# Tracing the interface of a minibinder against a secreted actinomycete protein

The starting design was a helical minibinder of 67 residues, and its target a secreted protein from Actinomycetes, possibly a single domain of it.

Target sequence: MTRLVNLAPVGRSGQPARGWTVDGHDDDPDAPIDCGDTSRADPSPAAVSGDIYYCSPSAAGADACWPTPQARRMLCLRDPYSATLAALTAQSLVARVSPPRNPVPLGLDLANGDRCRLRDGGAWGSPQNHPDYVGYYSCGPRDIVWAPQNSPTGGIDRTSRRWTVLVGDVTGPLATVPVTTADFVATAP

Starting binder sequence: MTPYQQLLELLAEMSDEDIAEAKGPNGDYFLQLKFAYLVGGAPTKSSKKDEADAAYAVRRLRRYLAR

The predicted pose of the binder on its target:
Amino acid sequence: MTRLVNLAPVGRSGQPARGWTVDGHDDDPDAPIDCGDTSRADPSPAAVSGDIYYCSPSAAGADACWPTPQARRMLCLRDPYSATLAALTAQSLVARVSPPRNPVPLGLDLANGDRCRLRDGGAWGSPQNHPDYVGYYSCGPRDIVWAPQNSPTGGIDRTSRRWTVLVGDVTGPLATVPVTTADFVATAP
Amino acid sequence: MTPYQQLLELLAEMSDEDIAEAKGPNGDYFLQLKFAYLVGGAPTKSSKKDEADAAYAVRRLRRYLAR
């Protein structure tokens, strides 16, 4: 059975939870992330709480960001497998958002030892035997989770309690691999 | 040359170690993209979203290389 975990690195006041550190090294005020504006904003695809934001571009790794009391300062969980939040500058203040109705995990631990990070809109192409597939998760230097375009589950087969994914690189065959842990994001109490 | 093509060329010239260090947790994605490019399998089509992503990535990698 796949274990479901809610990572909660930031509290309702916008402060890092105990045990979490903040790193400002990657902040680039000349290229702020786009988390929406006061008219419209998008929730993180991995959120189970409100006011956790998806921020573009995906290359910033800002698929889960929490607002702080400092205007336009966001704390983003770029790596579900470290206890570090990236402090990044957002383009605007943002409207309130509800979590998605059907969230997808930010991170996956696979039975083959892979650790996967959600990568929305990756430009990987398709594996040779499945020109209709796109990538959903990056699982190491070569491994990608593949599924047909527009998967409502983020490329994860959730038809049983033991979730599975299809994994392989762009040239090789795909293997069905069980998911041992799936990480969603929440706000700390 | 589009930002996406710039990204592919930049990744092809960087070592795997430098890519991993420069991109941190996104390193695996960029290593996968480098591999796809080198084996001739990288897609030639890119969306407006993909080009924006690539432009951000190129900017960050060029900053890293200029240290």

All structures here were predicted, and every binding outcome was computed from their interfaces rather than measured.

The binder sat on a surface made mostly of loops. Its third helix laid Y29, Q32 and F35 across a stretch running from target R119 and W124, past S138 and R142, to V170. Its fourth helix placed D53 and Y56 against target P57 through A60, while R59, R60 and R63 paired with target aspartates. Both chains have a D28, so chain identity deserves attention. Changes always refer to the binder, and each trial was compared with the parent, the best design up to that point.

## Trial 1: R60K

It would seem that R60K left predicted affinity about where it was. On the fourth helix, the arginine had packed against target D26, forming a salt bridge and a hydrogen bond to its backbone. Lysine kept only the hydrogen bond, suggesting that this salt bridge was dispensable. The parent was retained.

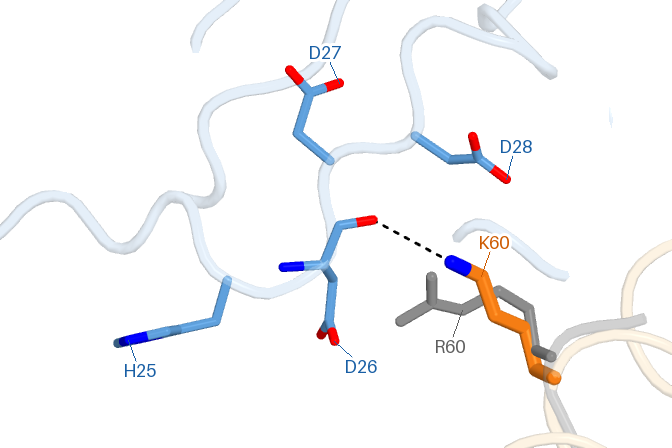
R60K beside target D26, D27 and D28, with the old side chain gray, the new one orange and target residues blue. Throughout, dashed lines are the polar contacts of just the one model drawn; the text follows the consensus of the predictions, so the two can differ.

## Trial 2: F30I/R60W

Carrying F30I/R60W, the binder was predicted to bind far worse than the parent. Neither residue at position 30, on the third helix, steadily touched the target. Tryptophan still lay against target D26 but lost arginine's polar interactions, and binder P25 lost contact with target D79. Either a bulky ring beside acidic residues or disturbed packing within the binder could have been responsible.

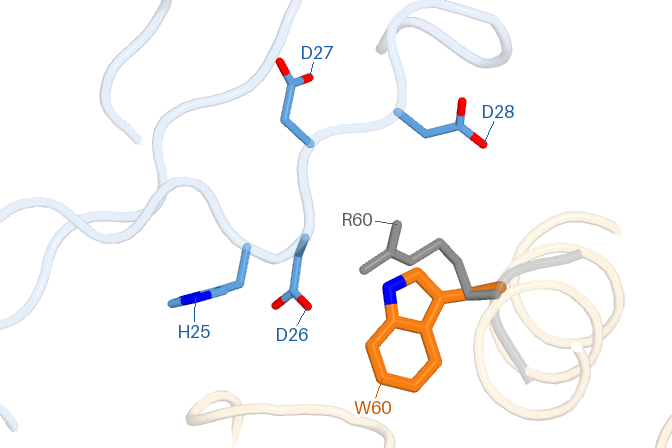
R60W near target H25 through D28.

## Trial 3: F35L/K49R

Compared with the parent, F35L/K49R showed a loss of predicted affinity. Binder F35 had spanned target R142, D169, V170 and T171, whereas leucine reached only D169 and V170. Arginine at 49 preserved the salt bridge to target D120. The smaller leucine was the likelier culprit, although binder R59 also lost its bridge to target D28.

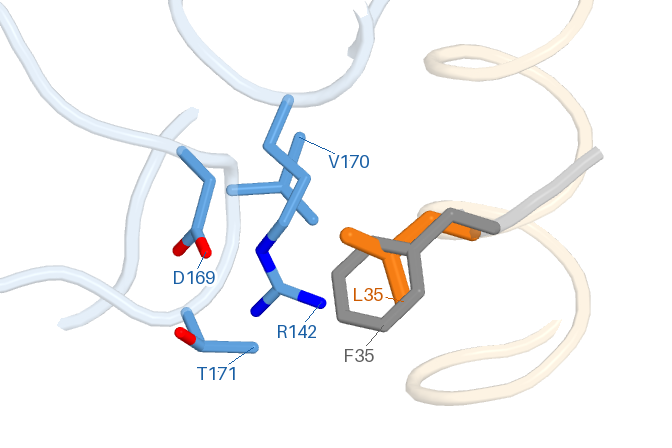
F35L against target R142, D169, V170 and T171.

## Trial 4: Q32L/F35Y

Introducing Q32L/F35Y sharply lowered predicted affinity, and the binder could no longer be placed reliably. Binder Q32 had hydrogen-bonded to target W124 and S138 and to the backbone of G140 and D143. A leucine side chain can make no such bonds, which plausibly explains the loss, but the hydroxyl added at 35 was never tested separately.

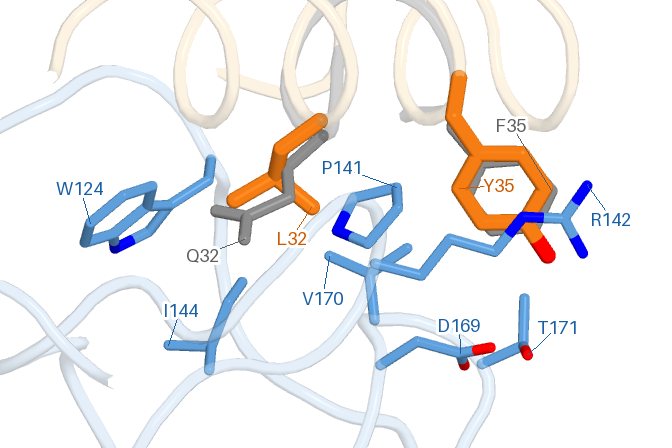
Q32L/F35Y with target W124, P141, R142, I144 and D169 through T171.

## Trial 5: D28I/R60Y

Set against the parent, D28I/R60Y was a weaker binder in the prediction. Binder D28, early in the third helix, had paired with target R117 and hydrogen-bonded to the G140 backbone; isoleucine merely rested against G140. Tyrosine at 60 likewise kept only packing against target D26. Both changes removed polar interactions, so their costs could not be separated.

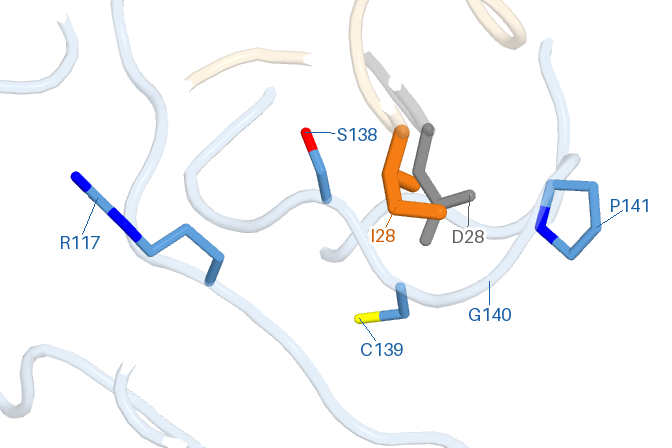
D28I near target R117, G140 and P141.

## Trial 6: Y29F

Per the model, binding moved downward after Y29F. The ring still packed against target R119 and W124, but the contact with G122 and the hydrogen bonds to the A123 backbone and S138 disappeared. Since only a hydroxyl had been removed, that group probably helped fix the ring's position in the target loop.

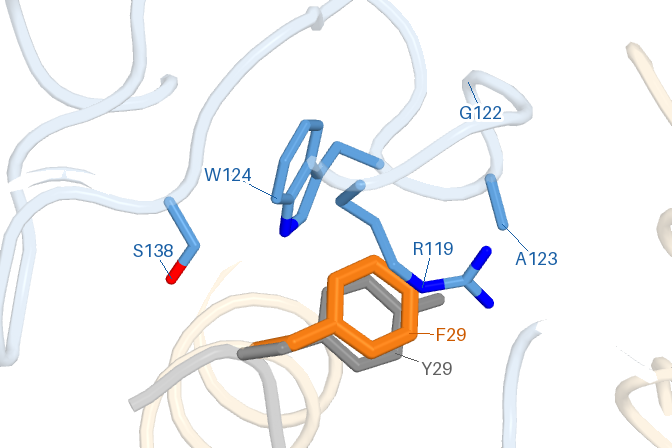
Y29F among target R119, G122, A123, W124 and S138.

## Trial 7: G41R

G41R appeared to leave predicted affinity higher. The glycine, in the loop after the third helix, had made no lasting contact. Arginine reached across to hydrogen-bond with the backbone of target S126 and pack against Q128 and V170, apparently extending the interface with its long chain and polar tip. This design became the parent.

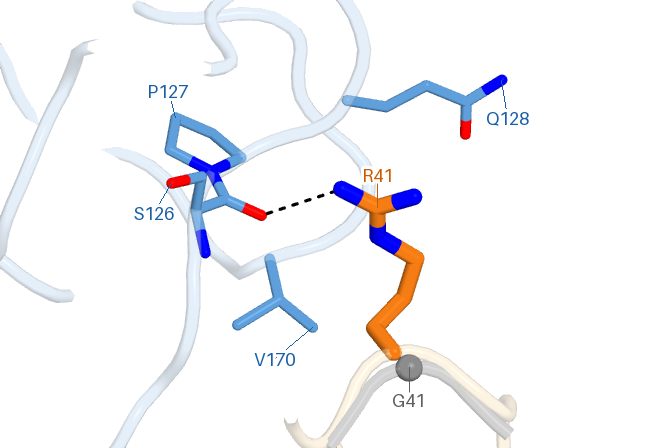
G41R beside target S126, P127, Q128 and V170.

## Trial 8: D53Y/Y56E

With D53Y/Y56E, the binder was expected to bind far worse than the parent. In the parent, binder D53 had bridged to target R119 and hydrogen-bonded to the S58 backbone. Tyrosine gave up both, though it newly touched target G121 and G122. Glutamate at 56 lost contact with target A60. Together the changes put a ring at a polar site and a charge on a nonpolar patch, probably suiting neither.

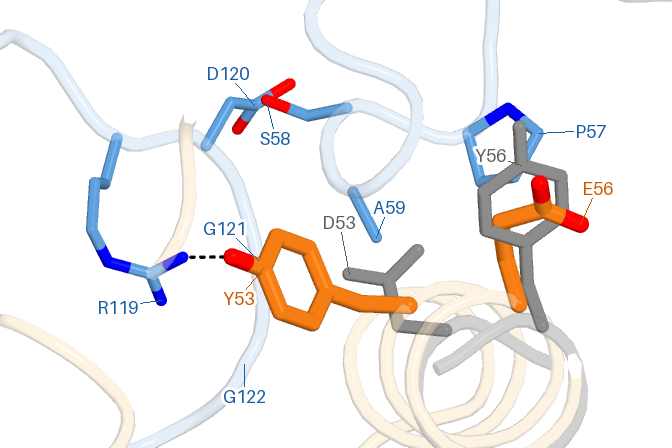
D53Y/Y56E near target P57, S58, A59 and R119 through G122.

## Trial 9: Y29E

Relative to the parent, Y29E showed a large loss of predicted affinity, and no dependable pose emerged. Glutamate offered a charge near target R119 but removed the ring that had packed against R119 and W124. Alongside the milder effect of Y29F, this suggested that both ring and hydroxyl mattered.

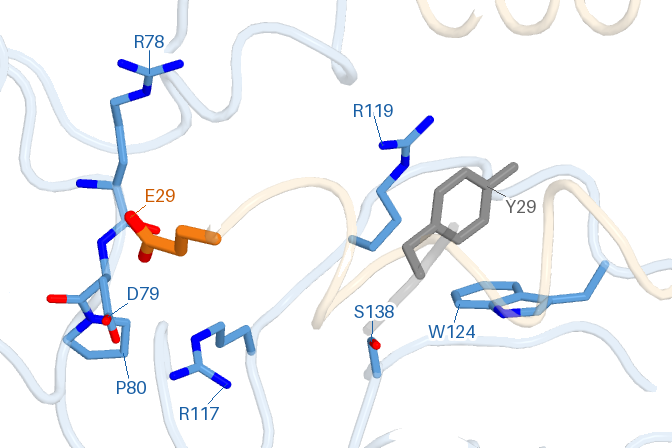
Y29E, laid onto the earlier design's pose, with target R117, R119, W124 and S138.

## Trial 10: D28L

Introducing D28L greatly lowered modelled affinity. The aspartate's interactions with target R117 and G140 vanished, and leucine found no steady partner. Binder L31 and D53 also lost contact with target P141 and P57, respectively. As with isoleucine earlier, a hydrophobic side chain seemed poorly matched to this polar spot.

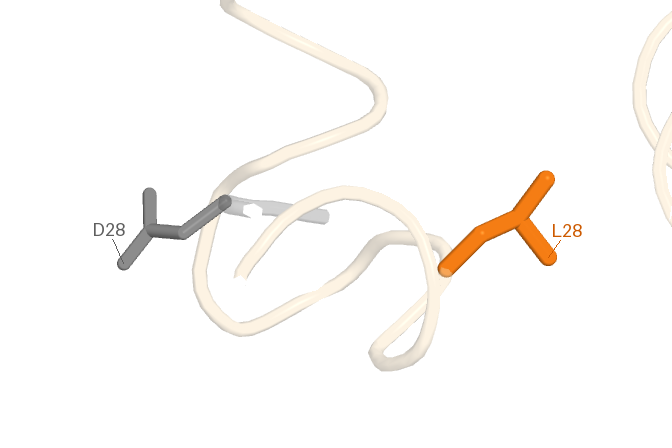
D28L, with the old binder laid onto the new pose and no target residue close enough to draw.

## Trial 11: K49R/Y56F

The K49R/Y56F variant was predicted to be roughly equivalent to the parent, which was kept. Arginine maintained the bridge to target D120 and added a hydrogen bond to target Y54, without evident benefit. Phenylalanine covered target P57, A59 and A60 as tyrosine had. Both changes preserved the essential chemistry of these fourth-helix positions.

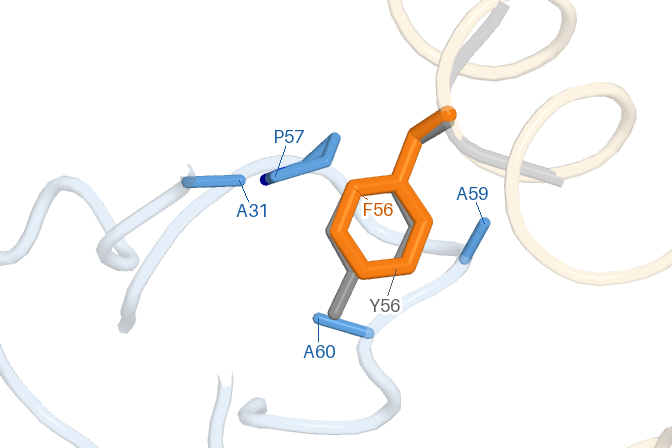
Y56F against target A31, P57, A59 and A60.

## Trial 12: Y56F

Per the model, Y56F alone moved binding neither up nor down appreciably, and the parent stayed. The ring again lay on target P57, A59 and A60. Unlike at binder position 29, the hydroxyl here seemed unnecessary, as fits a patch of proline and alanines.

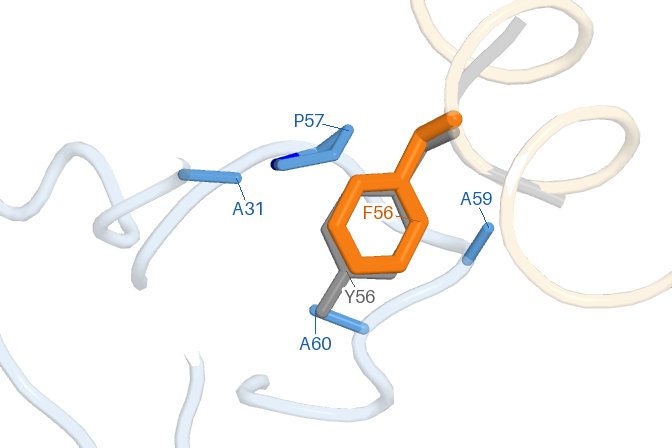
Y56F alone, with target A31, P57, A59 and A60.

## Trial 13: K23M

K23M seemed to leave computed affinity higher, and it was carried forward. The lysine, on the second helix, had had no steady partner. With methionine, the binder backbone there hydrogen-bonded to target R78, while binder F30 settled against target A59. The new side chain made no contact that explained the gain, though removing a positive charge near R78 may have helped.

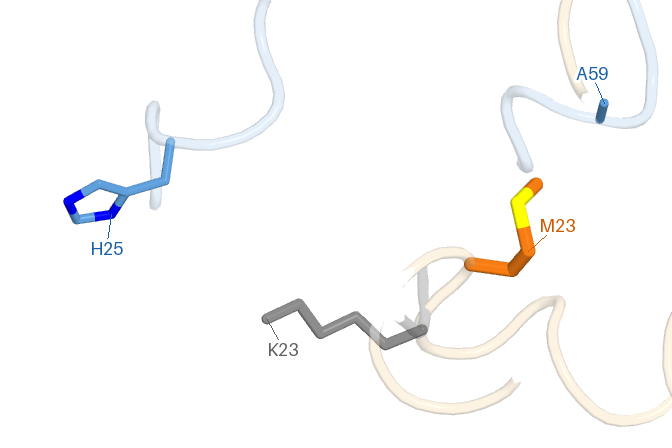
K23M near target H25 and A59.

## Trial 14: Y56K/R59K

Carrying Y56K/R59K, the binder was modelled as binding far worse than the parent. Binder Y56 had by now covered target A31, P57, A59 and A60; lysine touched only P57. Lysine at 59 kept the bridge to target D28 but lost contact with A31. Losing the ring at 56 was the more plausible cause, though neither change was isolated.

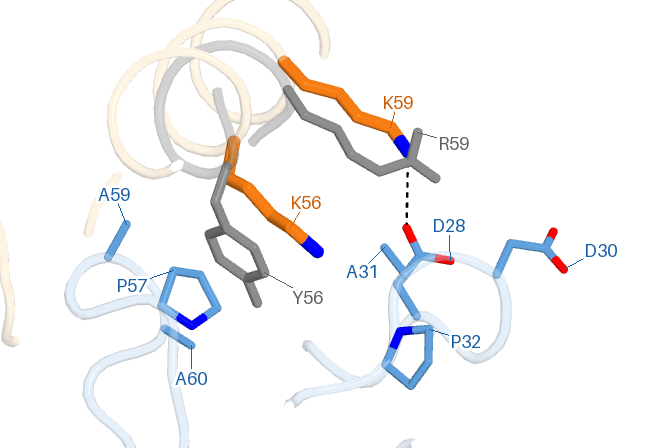
Y56K/R59K with target D28, A31, P57, A59 and A60.

## Trial 15: N26D/S46A

Compared with the parent, N26D/S46A showed a gain in predicted affinity and became the new parent. At the start of the third helix, binder N26 had hydrogen-bonded to target R119 and the backbone of S58 and A59. Aspartate instead formed salt bridges with R117 and R119, while binder D28 gave up its own bridge to R117. Loop position 46 made no steady contact either way. Charge pairing was the natural explanation, but a contribution from S46A could not be excluded.

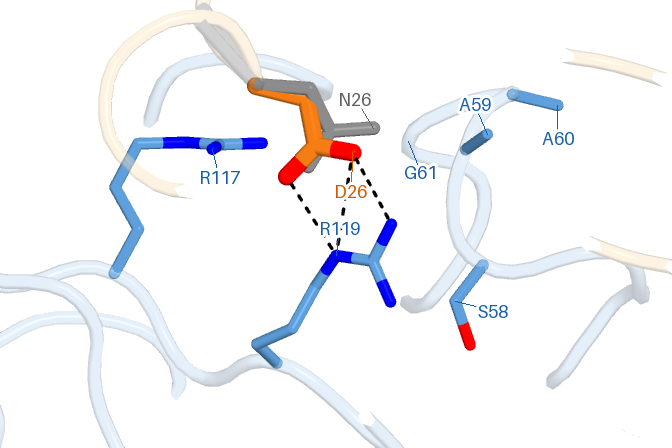
N26D near target S58, A59, R117 and R119.

## Trial 16: D53T

Introducing D53T lowered predicted affinity. Threonine hydrogen-bonded to target S58 and touched A59, but lacked the aspartate's bridge to R119 and its bonds to the backbone of S58 and A59. Binder D26 also lost its bridge to target R117. A small polar residue apparently could not replace the carboxylate.

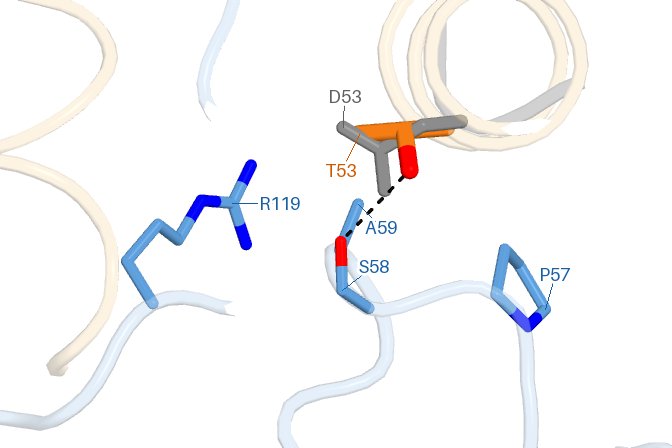
D53T beside target P57, S58, A59 and R119.

## Trial 17: F35L/R60Y

Against the parent, F35L/R60Y was computed to be a weaker binder. Leucine kept target R142, D169 and V170 but again fell short of T171. Tyrosine exchanged the salt bridge with target D26 for a hydrogen bond and removed a positive charge near target R78. Each change had appeared in an earlier weakened pair, so responsibility remained uncertain.

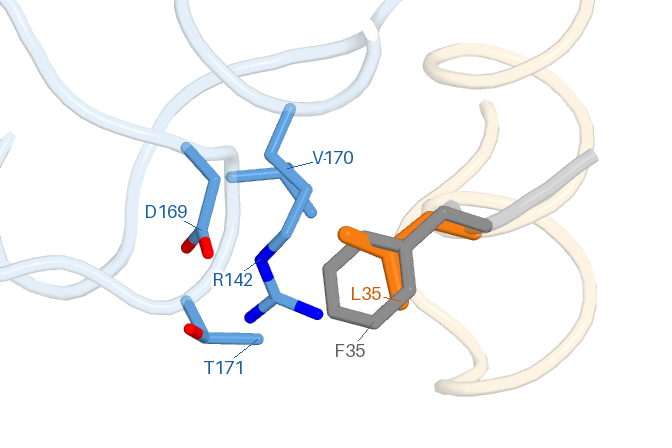
F35L with target R142 and D169 through T171.

## Trial 18: P25I/R41S

Per the model, binding moved downward after P25I/R41S. Isoleucine touched target R78 and D79 as the loop proline had. Serine at 41 kept contact with target V170 but lost Q128 and the hydrogen bonds to the S126 and V170 backbone. That fitted the earlier gain from G41R, although replacing proline may also have loosened the binder's loop.

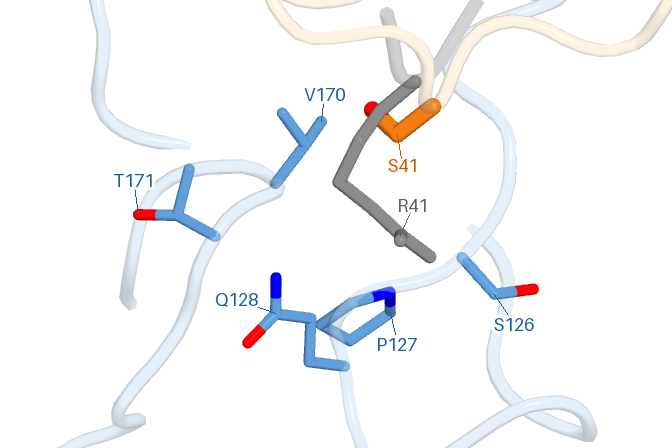
R41S near target S126, Q128 and V170.

## What this target wants from a binder

The best design came from trial 15 and carried K23M/N26D/G41R/S46A. It was predicted to bind far better than the starting design, with a confidently modelled interface.

Final binder sequence: MTPYQQLLELLAEMSDEDIAEAMGPDGDYFLQLKFAYLVGRAPTKASKKDEADAAYAVRRLRRYLAR

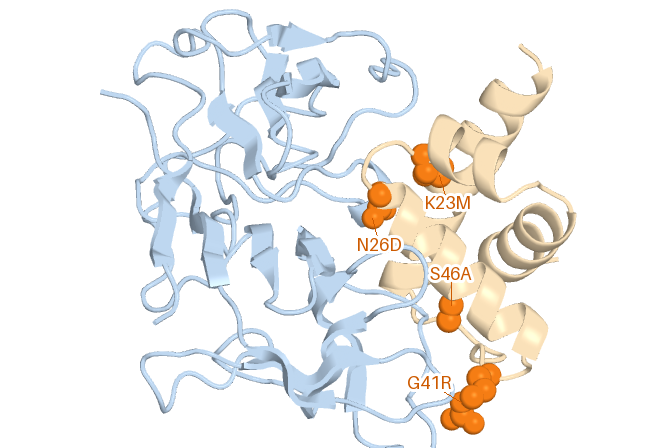
The final complex, with the target pale blue, the binder pale orange and the side chains that differ from the start shown as orange spheres.

The predictions favored a third helix with tyrosine at 29, its ring against target R119 and W124 and its hydroxyl available to the backbone. Glutamine at 32 and phenylalanine at 35 also appeared to carry the interface, though the evidence came only from paired changes. Aspartates were favored at binder positions 26 and 53, facing the target's R117/R119 patch, and at 28, beside the target G140 backbone.

Farther out, the predictions favored an aromatic ring at 56 over the target's proline and alanines, a long arginine at 41 reaching toward target S126, and methionine over lysine at 23. Lysine and arginine both seemed acceptable at 49 and 60, opposite target aspartates.

They argued against hydrophobic replacements at 28, removing the charge at 53 and stripping the ring or hydroxyl from 29. Less directly, they discouraged leucine at 32 or 35, charged residues at 56 and aromatic residues at 60.